# Substitutions in an antibody Fv against a helix-turn-helix XRE domain protein

The target is a bacterial helix-turn-helix XRE domain protein.

Target sequence: MSGIRSPKELGEALRQKRKAKGLTQTAAGKPVNLVQSKISQIENGTLAIELSTLFRLLAALDLELVVQPRQKHEIKGDEW

Starting Fv, numbered sequentially along each chain: VH: QITLKESGPTLVKPTQTLTLTCTVSGFSLTDYDVHWIRQPPGKALEWLGVIDDDGFTAYNAAFMSRLTITKDNSKNQVVLTMNNMDPVDTATYYCARYGDDSTALAYWGQGTLVTVSS VL: DIQMTQSPSSLSASVGDRVTITCKASQDIGDILAWYQQKPGKAPKLLIYDASTRETGVPDRFSGSGYGTDFTFTISSLQPEDIATYFCQQYYSARSTFGQGTKLEIK

In silico complex, binder last:
């Protein structure tokens, strides 16, 4: 229903999947040549990465992206 | 300067609950995991568990029925609680943090010896 | 859990000798292995991480190698201050495990 709408939400989903696989951040970063600190920044939504790197990380974690229409809501109190 | 320091009782009677506090400095508990490891005298290191930056925990299966790790980010404290202590639990207890480039444990507290005896 | 088997359990060598310690993982861990030195009464000190990367400030005589399941730690020329117990650790899994240790003595 509701999709991922921010780097922070994407990072949390990646973190949850990594933890479900029982991997350390070091282990998750090896297939994509990213050190632990970069994986940590991605999971916290604070690192800009190239799309190619993101898709390799998704594949390594057995994840894929689905692009879907954004749901509208009546109230704009949460801004933009 | 990154430091970790274990504190708590050094003598515990069998069946009692051990509570140890790891006080950290030089980094935020919202940014790093903290591990607990113990070492019985003359024996190998045993990993006990970890609490991550989000507060999620993982424990060694051998201890998980009696082990709890909690933290207070604002106090820079990580707390180990181990129920039903036994003389075989006599060990030096350490808290540790990983380094900047890997999850290898680069920073260790000095350790505290906990003796369990009547 | 991933078992780490370390050998030998103890070792005597002379100053200047080359010392080799091995560690074997029960499954492939890539290069995600560390080596620690522990002197009596002290906390472990990280020497090598990611199988072969020397931690800052660690002398060149300490080195590591290996990939997959078989790992080697080497002291190229033993010094008197290297008397310690040495441990390997895998951190591929969040449920980390240590080798049983190698006690190194000067004869």
């Amino acid at each position: 229903m509701s999709g991922i709408r921010s780097p922070k939400e994407l990072g949390e989903a990646l973190r949850q999947k990594r933890k479900a696989k029982g991997l350390t951040q070091t282990a998750a970063g090896k297939p994509v040549n990213l050190v632990q600190s970069k994986i940590s920044q991605i999971e916290n939504g604070t690192l800009a990465i190239e799309l190619s790197t993101l898709f390799r990380l998704l594949a390594a974690l057995d994840l894929e992206l689905v692009v879907q229409p954004r749901q509208k809501h009546e109230i704009k109190g949460d801004e933009w | 300067q990154i430091t970790l320091k274990e504190s708590g009782p050094t003598l515990v009677k069998p069946t009692q609950t051990l509570t140890l506090t790891c006080t950290v400095s030089g980094f935020s508990l919202t940014d790093y995991d903290v591990h607990w490891i113990r070492q019985p005298p003359g024996k190998a290191l045993e990993w006990l568990g970890v609490i991550d930056d989000d507060g999620f925990t993982a424990y060694n299966a051998a201890f998980m029925s009696r082990l709890t790790i909690t933290k207070d980010n604002s106090k820079n404290q990580v707390v180990l609680t181990m129920n039903n202590m036994d003389p075989v639990d006599t060990a030096t207890y350490y808290c540790a943090r990983y380094g900047d480039d890997s999850t290898a444990l680069a920073y260790w507290g000095q350790g505290t010896l906990v003796t369990v005896s009547s | 859990d991933i078992q780490m088997t370390q050998s030998p359990s103890s070792l005597s060598a002379s100053v200047g000798d080359r010392v080799t310690i091995t560690c074997k993982a029960s499954q492939d861990i890539g290069d995600i292995l560390a080596w620690y030195q522990q002197k009596p009464g002290k906390a472990p000190k990280l020497l090598i991480y990611d199988a072969s990367t020397r931690e800052t400030g660690v002398p060149d005589r300490f080195s590591g190698s290996g990939y997959g399941t078989d790992f080697t730690f080497t002291i190229s020329s033993l010094q008197p201050e290297d008397i310690a117990t040495y441990f390997c650790q895998q951190y591929y899994s969040a449920r980390s495990t240590f080798g049983q240790g190698t006690k190194l003595e000067i004869k």

All structures and all effects of sequence changes described here are computed predictions, not measurements.

## The CDR3 loops

Consider first heavy-chain D100E, with the starting Fv as the incumbent, or best design so far. Asp100, in CDR-H3, only grazes target Gln36 and Ser37. The substitution leaves predicted binding about the same, so the incumbent stays. Glutamate keeps the charge and adds a methylene group, but its contact is just as faint, which probably explains the lack of effect.

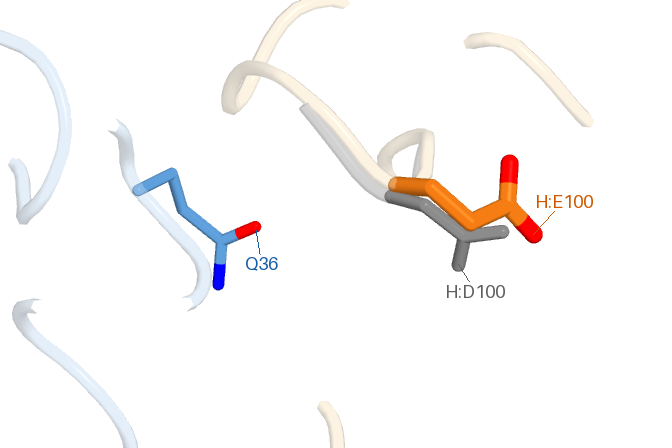
Heavy-chain D100E beside target Gln36, with the old side chain in gray, the new one in orange and the target in blue. These views use one predicted model apiece and draw its polar contacts as dashes; a bond that most other predictions lack is treated as absent in the text.

Light-chain Y92D alters CDR-L3, where Tyr92 rests against target Leu23 and Ala27 and forms a backbone-to-backbone hydrogen bond with target Thr24. Predicted binding deteriorates sharply, and the variant is dropped. It cannot be placed reliably on the target, so its contacts are unknown. A short, charged side chain is probably a poor replacement for a ring covering nonpolar surface.

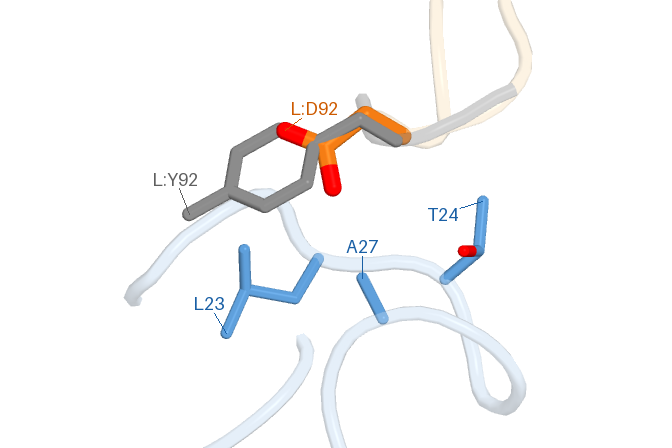
Light-chain Y92D laid onto the incumbent's pose, with target Leu23, Thr24 and Ala27.

## Target Lys19, Lys30 and the stretch between them

The next variant combines heavy-chain F56D with light-chain G30I. Phe56, in CDR-H2, brushes target Lys19, while Gly30, in CDR-L1, has no lasting contact. Once the pair is introduced, the predicted interaction strengthens greatly, and this variant becomes the incumbent.

Heavy-chain Asp56 forms a salt bridge with target Lys19, and light-chain Ile30 lies against target Lys30, although heavy-chain Tyr98 loses its hydrogen bond to target Gln36. The pair illustrates two ways to engage a lysine: match its charged tip with a carboxylate, or cover its hydrocarbon stem with a nonpolar group. Either or both could account for the gain.

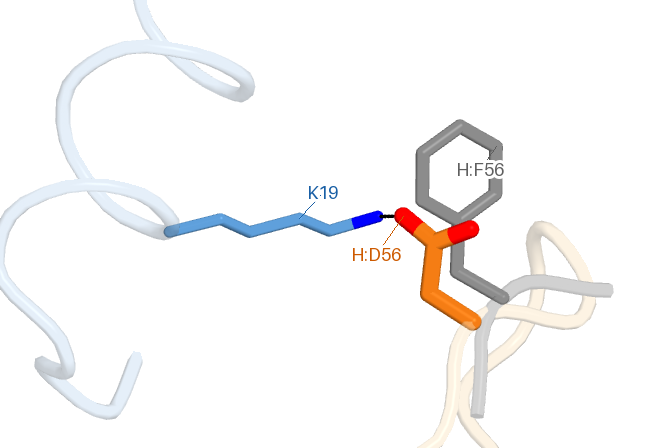
Heavy-chain F56D with target Lys19.

Light-chain Y92T again replaces the tyrosine that covers target Leu23 and Ala27 and hydrogen-bonds through its backbone to target Thr24. This variant is predicted to bind far less tightly than the incumbent and is set aside. No dependable pose emerges. Threonine is neutral, so charge alone cannot explain both results at this position; the likelier common cause is loss of the broad aromatic surface.

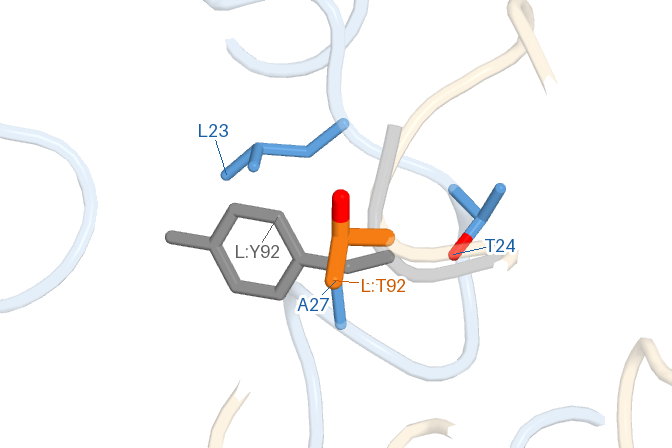
Light-chain Y92T laid onto the incumbent's pose, with target Leu23, Thr24 and Ala27.

Heavy-chain D100L with light-chain D31G removes two carboxylates. Asp100 skims target Gln36 and Ser37, whereas Asp31 forms a salt bridge with target Lys30. Were the binder to take on both substitutions, the expected result would be little change in binding, so neither is kept.

Neither new residue holds a contact. Light-chain Asp50 also loses its salt bridge to target Lys30, and heavy-chain Thr103 leaves target Thr24. Meanwhile, heavy-chain Tyr98 regains its hydrogen bond to target Gln36, and heavy-chain Asp101 meets target Val35 and hydrogen-bonds to Ser37. These gains may offset the losses, or the salt bridges may contribute little.

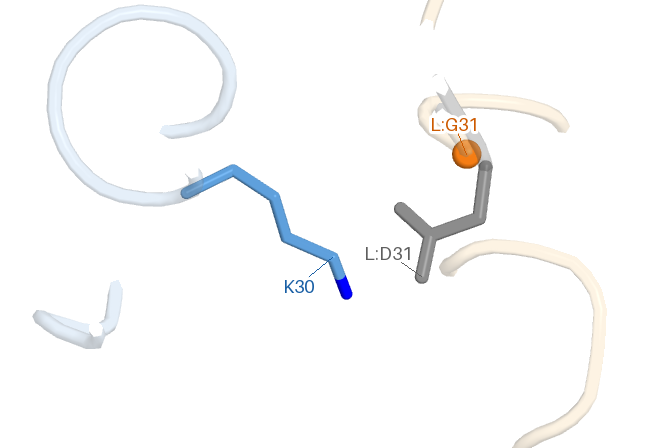
Light-chain D31G with target Lys30.

## CDR-H2 and CDR-H3

In heavy-chain D53G/G99A, the residues replaced are Asp53, which forms a salt bridge with target Arg15, and Gly99, which scarcely reaches target Gln36. The pair hurts predicted binding and is not carried forward. Gly53 makes no stable contact, Ala99 remains marginal, and heavy-chain Tyr98 recovers its hydrogen bond to target Gln36. Losing the charge pair with the arginine is the most plausible cause, although neither substitution is tested alone.

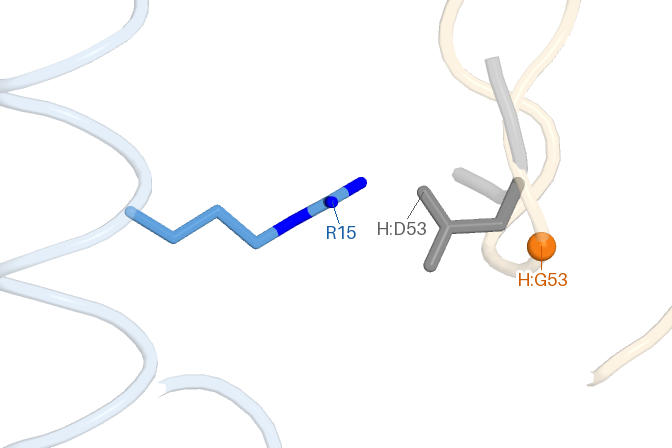
Heavy-chain D53G with target Arg15.

Heavy-chain D56E/Y98W enlarges two side chains while preserving their character. Asp56 pairs with target Lys19, and Tyr98 leans on target Gln36. Modelled binding declines relative to the incumbent, which is retained. Glu56 still makes the salt bridge and Trp98 still meets the glutamine, so the contacts do not explain the decline. Even conservative substitutions can carry a cost.

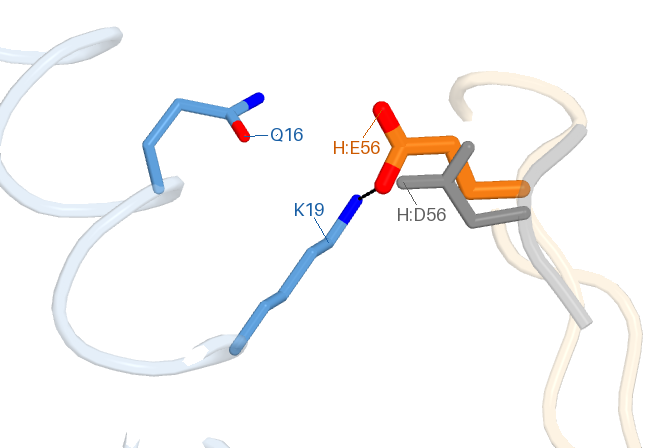
Heavy-chain D56E with target Gln16 and Lys19.

## The light chain around target Lys30

Light-chain I32D changes a CDR-L1 residue that nestles against target Thr26, Ala27 and Lys30. With aspartate in place, the predicted interaction weakens greatly, and the incumbent stands. The variant has no trustworthy bound pose. Although a nearby lysine might seem to invite an acid, this position probably needs nonpolar packing, and stripping water from a carboxylate to bury it is costly.

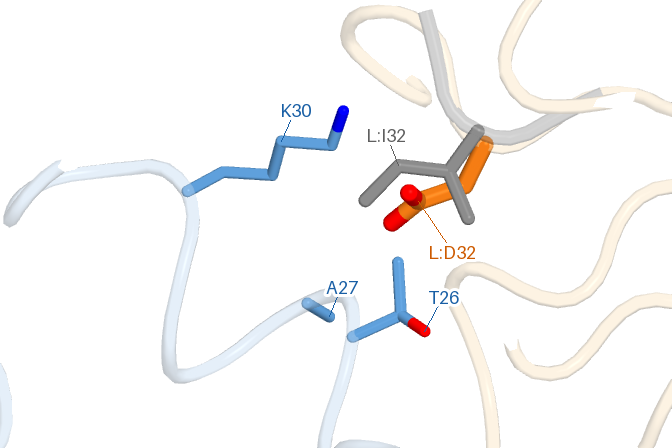
Light-chain I32D laid onto the incumbent's pose, with target Thr26, Ala27 and Lys30.

Light-chain D50Y replaces the CDR-L2 aspartate that forms a salt bridge with target Lys30. The variant is computed to bind much less tightly than the incumbent and is discarded. Its placement is too uncertain to read contacts from. The same bridge disappears without a net penalty in the variant carrying light-chain D31G, so the bulk of the tyrosine may matter as well as the missing charge.

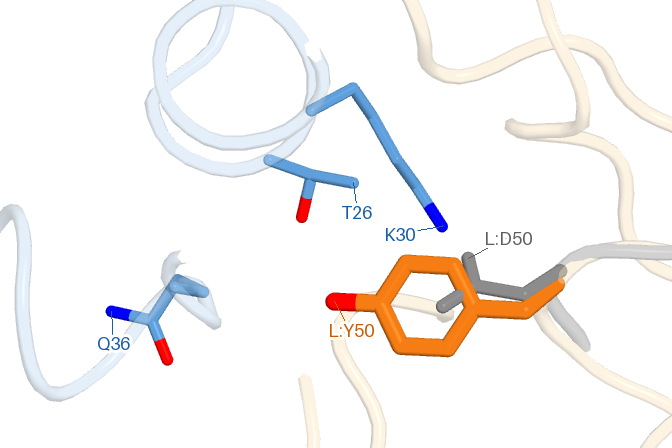
Light-chain D50Y laid onto the incumbent's pose, with target Thr26, Lys30 and Gln36.

## Around target Thr24, Thr26 and Gln36

Heavy-chain S102L concerns a CDR-H3 serine in slight contact with target Thr26 and Gln36. Were the binder to adopt it, the predicted result would be weaker binding, so serine stays. Leu102 packs against target Gln25 and Gln36, but heavy-chain Tyr98 loses its packing with Gln36. Heavy-chain Thr103 also gives up its contact with target Thr24 and its backbone hydrogen bond to Thr26. Leucine appears to make room for itself at its neighbors' expense.

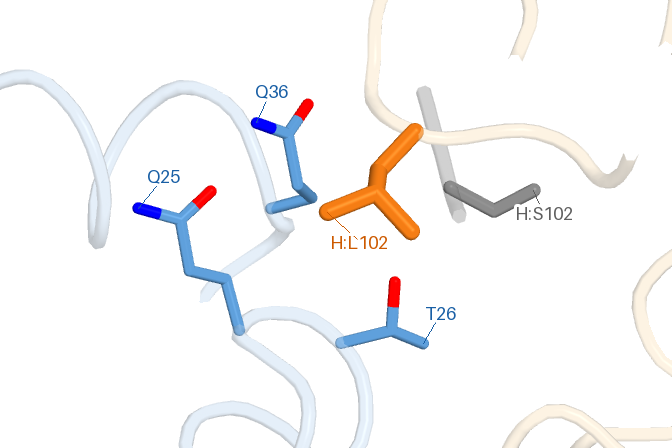
Heavy-chain S102L with target Gln25, Thr26 and Gln36.

Now take heavy-chain G99T, at the glycine that lies on the fringe of target Gln36. It makes no appreciable difference to predicted binding and is not retained. Thr99 is equally peripheral, although the glutamine gains a hydrogen bond from heavy-chain Tyr98 and packing from heavy-chain Thr103. The position seems to accommodate a small side chain without benefiting from it.

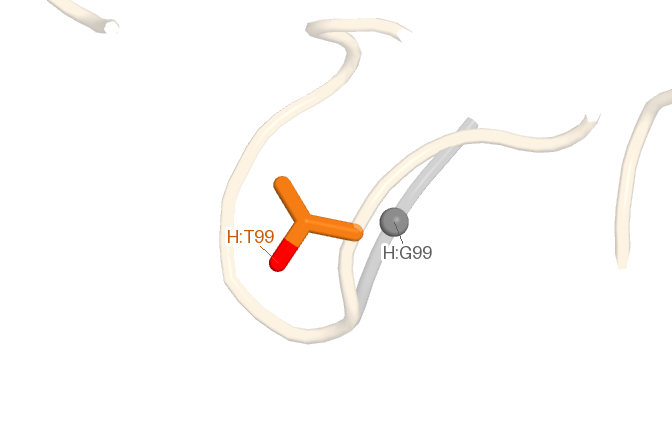
Heavy-chain G99T, with no target residue near enough to be drawn.

Light-chain A94R alters a CDR-L3 residue whose backbone hydrogen-bonds to the backbone of target Gly22. Predicted binding improves, and the variant becomes the incumbent. Arg94 preserves that bond and stretches across target Lys19, Gly22, Leu23 and Thr24. It also brings a positive charge close to target Arg18 and Lys19. The added packing apparently outweighs the repulsion, perhaps helped by the CDR-H2 aspartates already paired with the lysine.

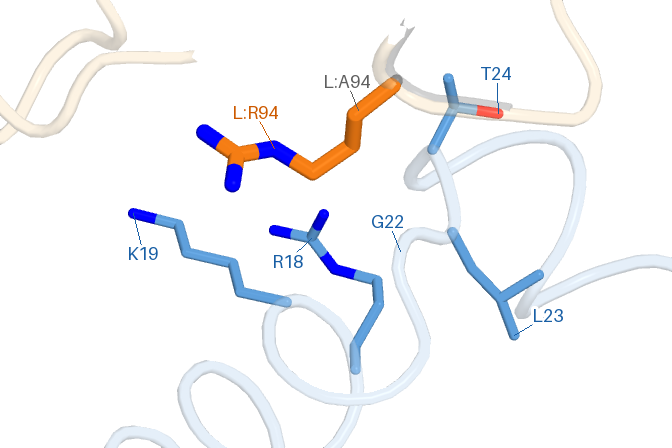
Light-chain A94R with target Arg18, Lys19, Gly22, Leu23 and Thr24.

Heavy-chain T103N exchanges one polar side chain for another. Thr103 sits against target Thr24 and hydrogen-bonds to target Thr26 through both backbone and side chain. Once asparagine is introduced, the modelled interaction strengthens, making this variant the incumbent.

Asn103 keeps those interactions, adds packing against target Thr26, and hydrogen-bonds to the backbone of target Gln25 and Thr26. Heavy-chain Asp101 also gains a backbone-to-backbone bond with target Gln36. An amide reaches farther than threonine's hydroxyl and has separate donor and acceptor groups, which probably suits this exposed piece of target backbone.

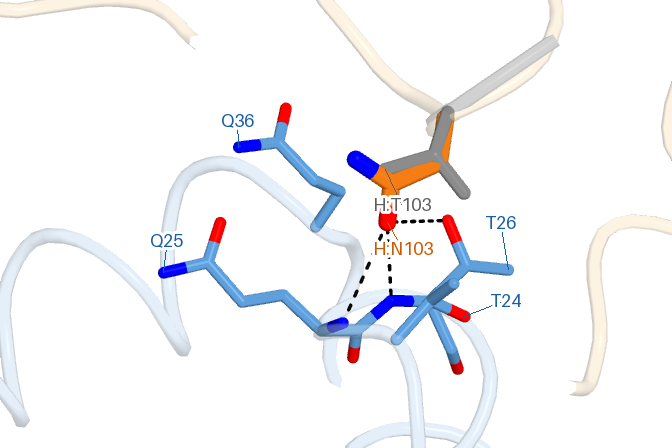
Heavy-chain T103N with target Thr24, Gln25, Thr26 and Gln36.

Heavy-chain Y98D/S102I replaces Tyr98, which now both packs against and hydrogen-bonds to target Gln36, and Ser102, which grazes target Thr26 and Gln36. The variant is expected to bind about as tightly as the incumbent, which remains in place.

Asp98 has no lasting contact, while Ile102 settles against target Thr26. Heavy-chain Asp101 gains packing with target Val35 and a hydrogen bond to Ser37, and heavy-chain Asp54 trades its proximity to target Glu12 for a salt bridge with Arg15. Gains and losses may cancel, so neither substitution can be assumed neutral alone.

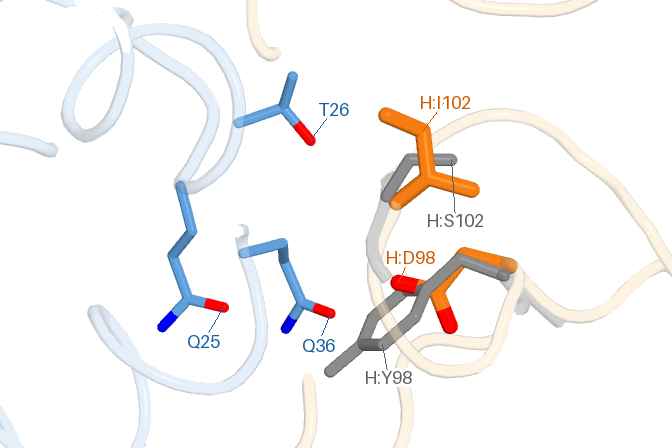
Heavy-chain Y98D/S102I with target Gln25, Thr26 and Gln36.

Heavy-chain D100H returns to the aspartate at the edge of target Gln36 and Ser37. Were the binder to carry histidine here, predicted binding would be essentially unchanged, and the incumbent is kept. His100 is just as loosely engaged, although heavy-chain Asp101 again picks up target Val35 and Ser37. Together with the glutamate and leucine variants, this suggests that the side chain at heavy-chain position 100 matters little.

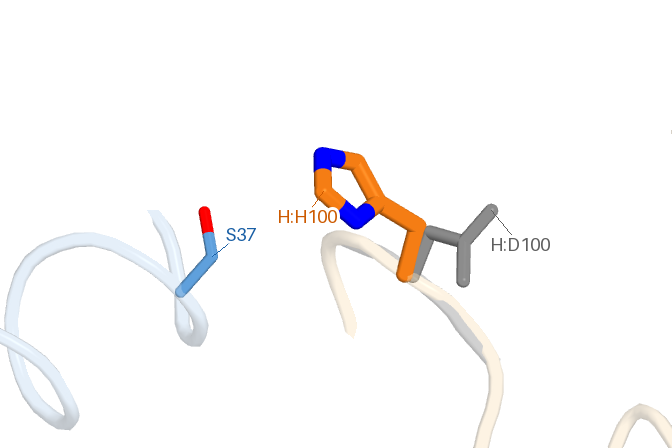
Heavy-chain D100H with target Ser37.

## CDR-H2 and CDR-L1

Consider heavy-chain D52W together with light-chain I30H. Asp52 forms a salt bridge with target Lys19, and Ile30 lies along target Lys30. The pair severely hurts predicted binding and is rejected. Neither Trp52 nor His30 maintains a target contact, and heavy-chain Asp101 loses its backbone bond to target Gln36.

Some like charges separate, heavy-chain Asp54 from target Glu12 and light-chain Arg94 from target Arg18, but evidently without compensating. Loss of contact at both lysines is the likely cause, though the share due to each substitution is unknown.

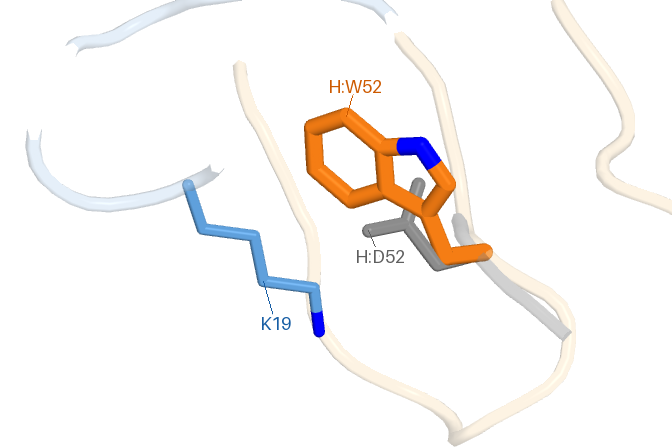
Heavy-chain D52W with target Lys19.

## The interface as a whole

The best design overall carries heavy-chain F56D/T103N and light-chain G30I/A94R. It is predicted to bind far better than the starting Fv, and its interface is modelled with confidence.

Final sequence: VH: QITLKESGPTLVKPTQTLTLTCTVSGFSLTDYDVHWIRQPPGKALEWLGVIDDDGDTAYNAAFMSRLTITKDNSKNQVVLTMNNMDPVDTATYYCARYGDDSNALAYWGQGTLVTVSS VL: DIQMTQSPSSLSASVGDRVTITCKASQDIIDILAWYQQKPGKAPKLLIYDASTRETGVPDRFSGSGYGTDFTFTISSLQPEDIATYFCQQYYSRRSTFGQGTKLEIK

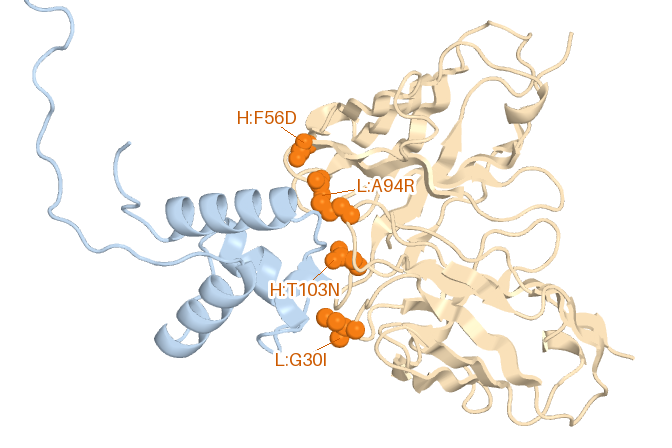
The whole final complex, with the target in pale blue, the binder in pale orange and the side chains that differ from the start as orange spheres.

Opposite target Arg15 and Lys19, the predictions favor short acidic side chains in CDR-H2. Heavy-chain Asp53 pairs with the arginine, while Asp52, Asp54 and Asp56 gather around the lysine. At target Lys30 they favor mixed chemistry, with light-chain Ile30 and Ile32 supplying nonpolar surface and Asp31 and Asp50 supplying charge. Of those acids, Asp31 appears the more replaceable.

From target Gly22 to Ala27, the predictions favor close packing combined with backbone hydrogen bonds. Light-chain Tyr91 and Tyr92 provide aromatic rings, light-chain Arg94 provides reach, and heavy-chain Asn103 provides an amide for the target backbone. Heavy-chain positions 99 and 100 offer little to gain among the residues tried.

The predictions argue most strongly against small polar residues at light-chain 92, an acid at light-chain 32 and a bulky ring at light-chain 50. They also disfavor leucine at heavy-chain 102 and, on the evidence of paired substitutions only, removing or enlarging the aspartates at heavy-chain 52, 53 and 56.